Scientist: The target is a Bacteroidota protein containing a calcium/calmodulin-dependent protein kinase II association domain: MKHLFICSTLLFVLPMACRQADTQTQTATTTFDEGKETAAILQVIEGETKCFFDGNYDCWAKHWVHQPYAMQAWNNDDGTYDAAIGWEKINAQGKEWIEKYYKNGKNVVHPVVKREKPQVKFYGENVAYLLWKQYNANSAKTHYIISQETRLMEKHDGAWQIANVSAFWNAKSRVSVDSLNAILP

The starting antibody Fv is: VH: QVQLVQSGSELKKPGASVKVSCKASGYDFTGGAINWVRQAPGQGLEWMGWIKVGSSEITYAQGFTGRFVFSLDTSVSTAYLQISSLKAEDTAVYYCARTSFRFHPGAEHVVSFDVWGQGTTVTVSS VL: DIQMTQSPSTLSASVGDRVTITCRASQSVYGFLAWYQQKPGKAPKLLIYKADTLESGVPSRFSGSGSGTEFTLTISSLQPDDFATYYCQQGIGFPLTFGQGTKLEIK

What is the site like?

Colleague: It has an aromatic patch (Phe52, Phe53, Trp74, Trp97, Tyr101), an acidic pair (Asp77, Asp78), and loops around Ser139 and Lys172. H: and L: mark the antibody's heavy and light chains, each numbered sequentially; target residues have no prefix. Structures and binding effects alike are computed, not measured.

Scientist: How do H:G31H, H:E108Y and L:K50N affect affinity?

Colleague: Predicted affinity decreases. H:His31 in CDR-H1 gains a hydrogen bond to Asp78, and L:50 in CDR-L2 stays peripheral. But H:Tyr108 in CDR-H3 loses glutamate's hydrogen bonds to Ser139, which may outweigh that gain.

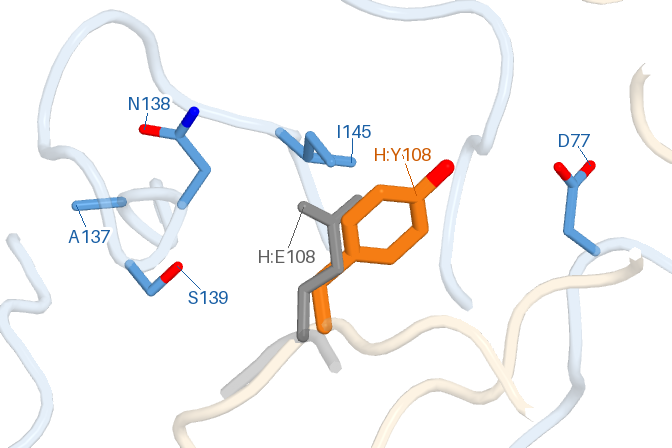
H:E108Y near target Asn138, Ser139 and Ile145, with the old side chain gray, the new orange and the target blue. These views use one predicted model apiece and draw its polar contacts as dashes; the description keeps to bonds found in a majority of the models.

Scientist: Are H:G31P and L:Y30R enhancing, neutral or detrimental?

Colleague: Neutral, by prediction, so the baseline stays. Proline adds contact with Asp77 and Asp78. In CDR-L1, arginine keeps tyrosine's packing but loses its hydrogen bond to Val109. The effects may cancel.

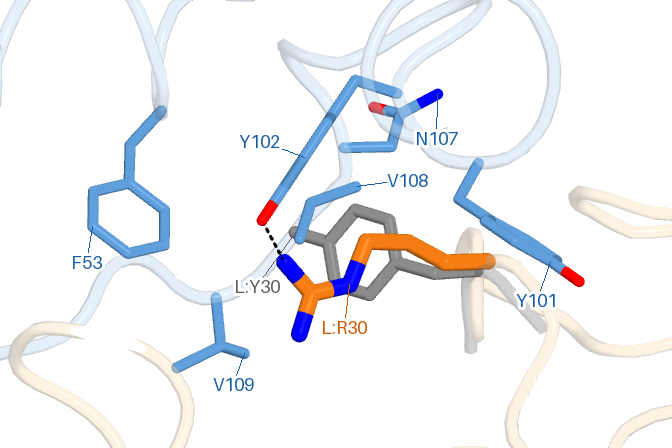
L:Y30R beside target Tyr101, Tyr102 and Val109.

Scientist: With H:S55Q, H:F103I and H:A107F, would binding stay the same?

Colleague: No, it is predicted to fall sharply. H:Ser55 in CDR-H2 touches Lys172 in the baseline, while in CDR-H3, H:Phe103 lies against Asn76, Asp77, Trp169 and Ala171, and H:Ala107 grazes Pro111. The mutant cannot be placed reliably, leaving the cause uncertain.

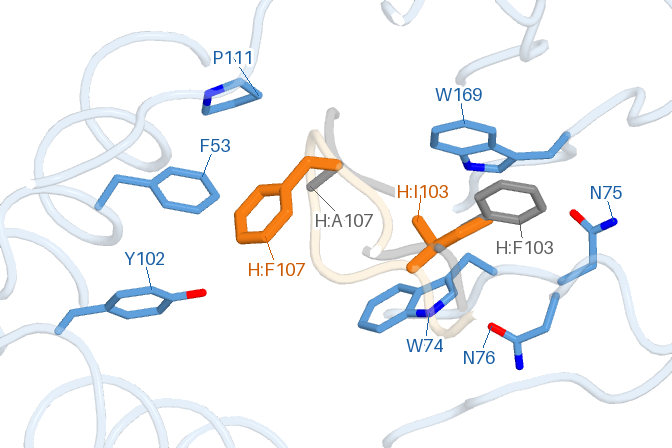
H:F103I and H:A107F with target Trp74, Pro111 and Trp169.

Scientist: Would H:S55V, L:F32Y and L:K50R bind more weakly or more strongly?

Colleague: More weakly, the model suggests. Valine adds contact with Arg174, L:Tyr32 still meets Trp97, and arginine only brushes Tyr101. That explains little, but elsewhere H:Gly32 and H:Phe101 lose backbone hydrogen bonds to Asp77.

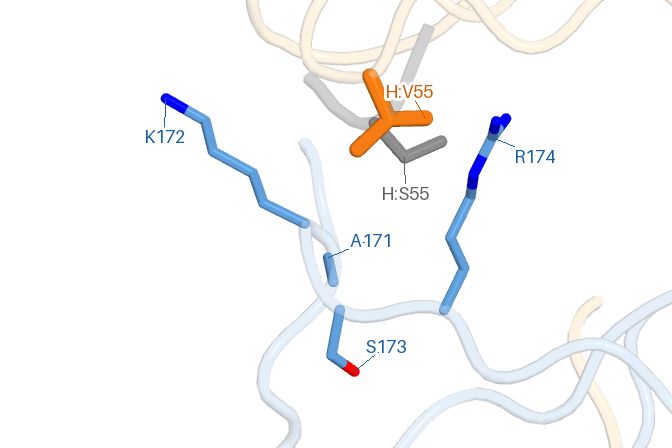
H:S55V beside target Lys172 and Arg174.

Scientist: What do H:S100R and L:I92F do to affinity?

Colleague: Predicted affinity increases, making this the baseline. In CDR-H3, arginine adds a salt bridge where serine merely touched Asp78. In CDR-L3, phenylalanine reaches Val109, which isoleucine did not. Either could help, despite two hydrogen bonds lost elsewhere.

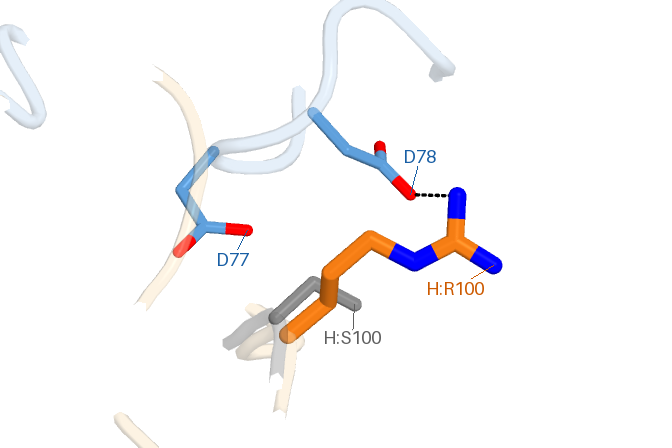
H:S100R with target Asp77 and Asp78.

Scientist: How would you classify H:G31N, H:E108I and L:Y30T?

Colleague: Strongly detrimental in the prediction, with no trustworthy structure to explain why. Isoleucine cannot make glutamate's side-chain hydrogen bonds to Ser139, but the other mutations could also contribute.

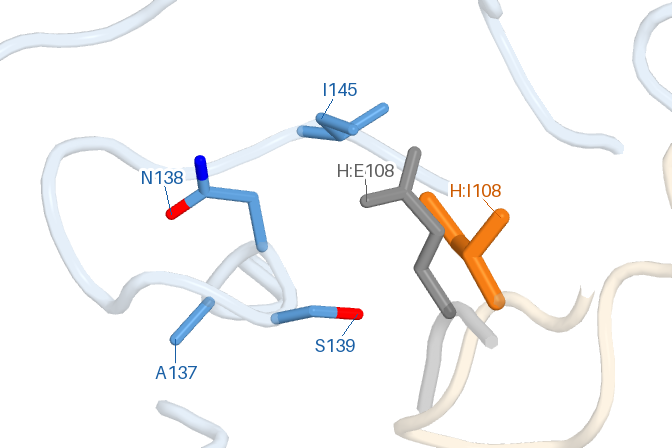
H:E108I with target Asn138, Ser139 and Ile145.

Scientist: If H:H104Y, L:Y30T and L:G91Y were the only differences, would binding be unchanged?

Colleague: No, it is expected to increase, and all three carry forward. In CDR-H3, histidine touched Phe52 and Trp97; tyrosine meets Trp74, Gln93 and Trp97, perhaps filling the aromatic patch better. H:Glu57 also gains a hydrogen bond to His143. L:Thr30 retains only the Tyr101 contact, and L:Tyr91, like the glycine, makes no lasting one.

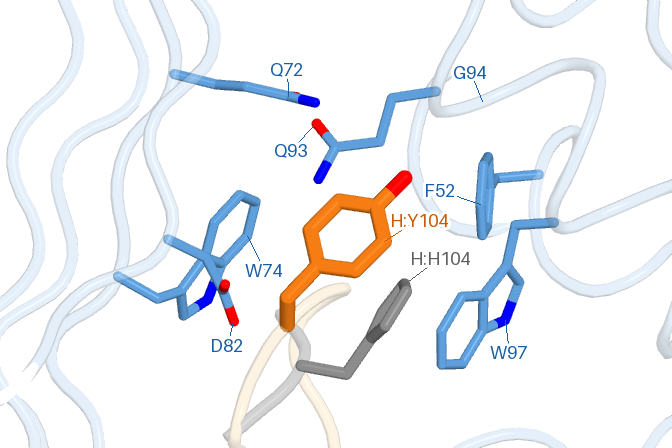
H:H104Y among target Trp74, Gln93 and Trp97.

Scientist: Weaker or stronger with H:G106H, H:E108D and L:F32D?

Colleague: Much weaker, as modelled. H:His106 presses on Pro111 where glycine skimmed several residues, possibly crowding CDR-H3. The shorter H:Asp108 still bonds to Ser139 but misses Ile145. L:Asp32 gains a hydrogen bond to Tyr101, yet puts a charge beside an aromatic surface.

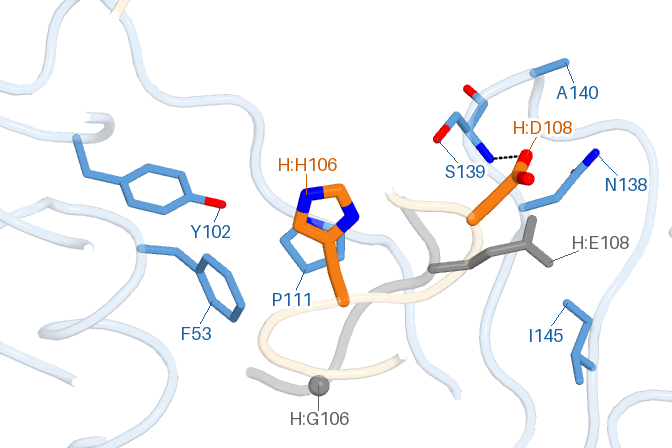
H:E108D and H:G106H near target Pro111, Ser139 and Ile145.

Scientist: What is the effect of H:F101Y, H:Y104F and L:F94A?

Colleague: Computed affinity drops steeply. H:Tyr101 keeps the Asp77 contacts. H:Phe104 trades Gln93 for Phe52 and Phe53, which H:Pro105 now leaves, along with Trp97. In CDR-L3, alanine gives up phenylalanine's packing on Ser139 and Ala140. Either loss of packing could matter.

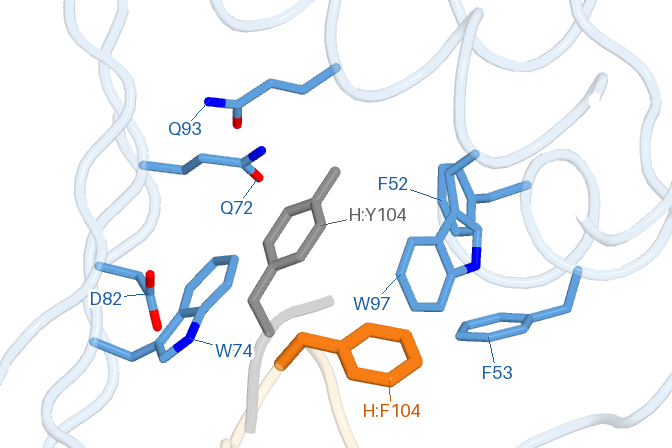
H:Y104F among target Phe52, Phe53, Trp74 and Trp97.

Scientist: Do H:G31F, H:R100W and H:P105H help, hurt or do neither?

Colleague: They enhance predicted binding and become the baseline. H:Phe31 covers Asp77 to Gly79, where glycine hardly reached. H:Trp100 packs against Asp78, so the salt bridge appears dispensable here. H:His105 keeps proline's contacts with Phe52 and Phe53, loses Trp97 and hydrogen-bonds to Glu48. Backbone bonds also form from H:Gly32 to Asp77, and from H:Ser55 and H:Ser56 to Arg174. No single mutation can take the credit.

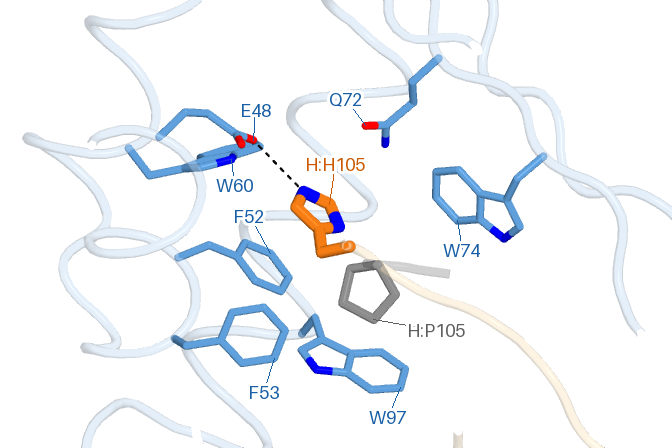
H:P105H beside target Glu48, Phe52 and Phe53.

Scientist: Would binding stay level with H:G32Y and L:K50R?

Colleague: No, the model predicts a large decrease. L:Arg50 only skims Lys100 and Tyr101, while H:Tyr32 loses glycine's backbone hydrogen bonds to Asp77. That close approach may leave no room for a ring.

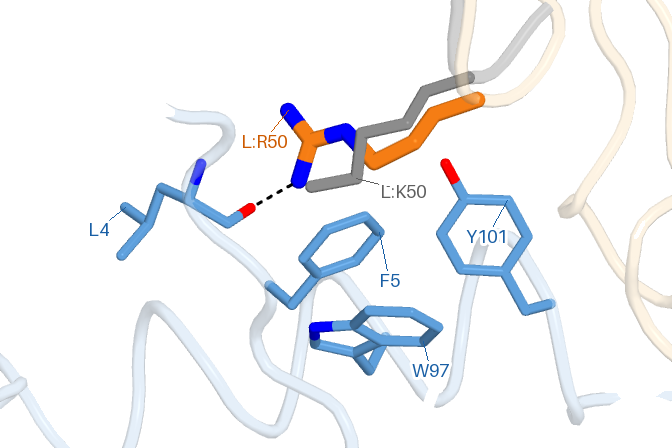
L:K50R with target Trp97 and Tyr101.

Scientist: Would H:S55Y, H:F103S and H:A107W weaken binding or strengthen it?

Colleague: Weaken it greatly, by prediction. H:Tyr55 trades a hydrogen bond to Arg174 for one to Lys172, and H:Trp107 gains broad hydrophobic contact. H:Ser103 keeps its backbone bonds but packs only against Trp169, suggesting that the missing ring matters.

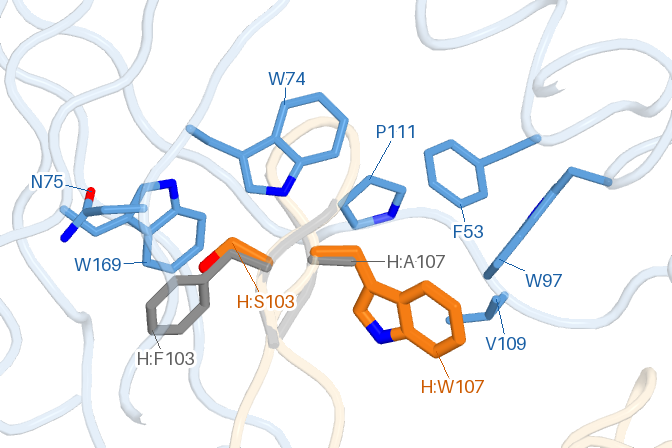
H:F103S and H:A107W near target Phe53, Trp74 and Trp169.

Scientist: How does affinity respond to H:S55D, H:F103L and L:G31L?

Colleague: Predicted affinity falls heavily. H:Asp55 forms a salt bridge with Arg174 but leaves Lys172, and L:Leu31 makes no stable contact. H:Leu103 loses packing on Asn76, Asp77 and Ala171, and CDR-H1 loosens. Hydrophobicity alone may not replace a flat ring.

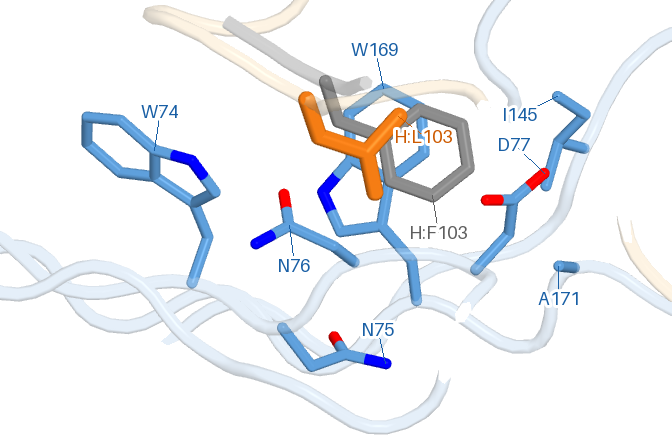
H:F103L near target Asn76, Asp77, Trp169 and Ala171.

Scientist: How do you rate H:F31I, H:S55T and H:F103R?

Colleague: As highly detrimental in the model. H:Arg103 gains a salt bridge with Asp77, but H:Gly32 loses its bonds there, and the acidic H:Glu108 comes close to that aspartate. H:Ile31 keeps only Asp78, and H:Thr55 leaves Lys172 and Arg174. The new charge pair apparently cannot compensate.

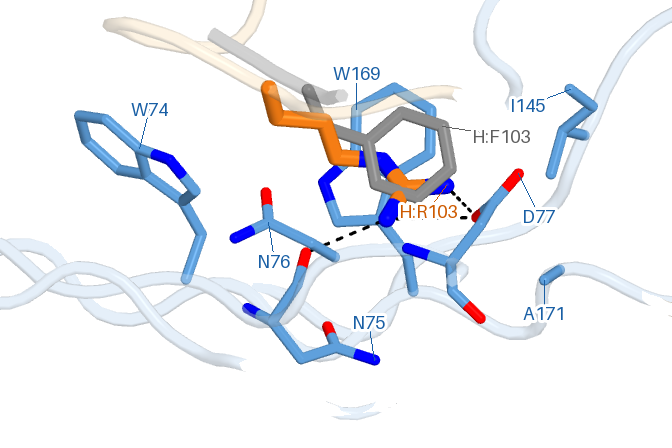
H:F103R near target Trp74, Asp77 and Trp169.

Scientist: Which design is best overall?

Colleague: The one carrying H:G31F, H:S100W, H:H104Y, H:P105H, L:Y30T, L:G91Y and L:I92F. It has a confidently modelled interface and far stronger predicted binding than the start: VH: QVQLVQSGSELKKPGASVKVSCKASGYDFTFGAINWVRQAPGQGLEWMGWIKVGSSEITYAQGFTGRFVFSLDTSVSTAYLQISSLKAEDTAVYYCARTWFRFYHGAEHVVSFDVWGQGTTVTVSS VL: DIQMTQSPSTLSASVGDRVTITCRASQSVTGFLAWYQQKPGKAPKLLIYKADTLESGVPSRFSGSGSGTEFTLTISSLQPDDFATYYCQQYFGFPLTFGQGTKLEIK

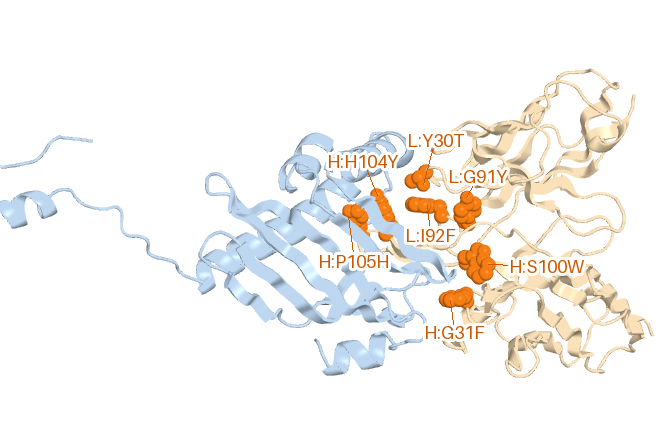
The final complex, with the target pale blue, the binder pale orange and mutated side chains as orange spheres.

Scientist: What does this target want from a binder?

Colleague: The mutations come in groups, so each preference is an inference. The predictions favor a CDR-H3 with phenylalanine at H:103 against Trp169, tyrosine at H:104 between Trp74 and Trp97, and histidine at H:105, bonding to Glu48. Around Asp77 and Asp78, they favor rings at H:31 and H:100, glycine at H:32 for backbone hydrogen bonds, and H:Arg102 for a salt bridge.

At the edges, they favor glutamate at H:108 for Ser139, a small serine at H:55 beside Arg174, and phenylalanines at L:92 and L:94 against Val109 and Ala140. They argue against bulk at H:32, H:106 or H:107, and against giving up the H:103 ring or the Asp77 backbone bonds, even for a new salt bridge.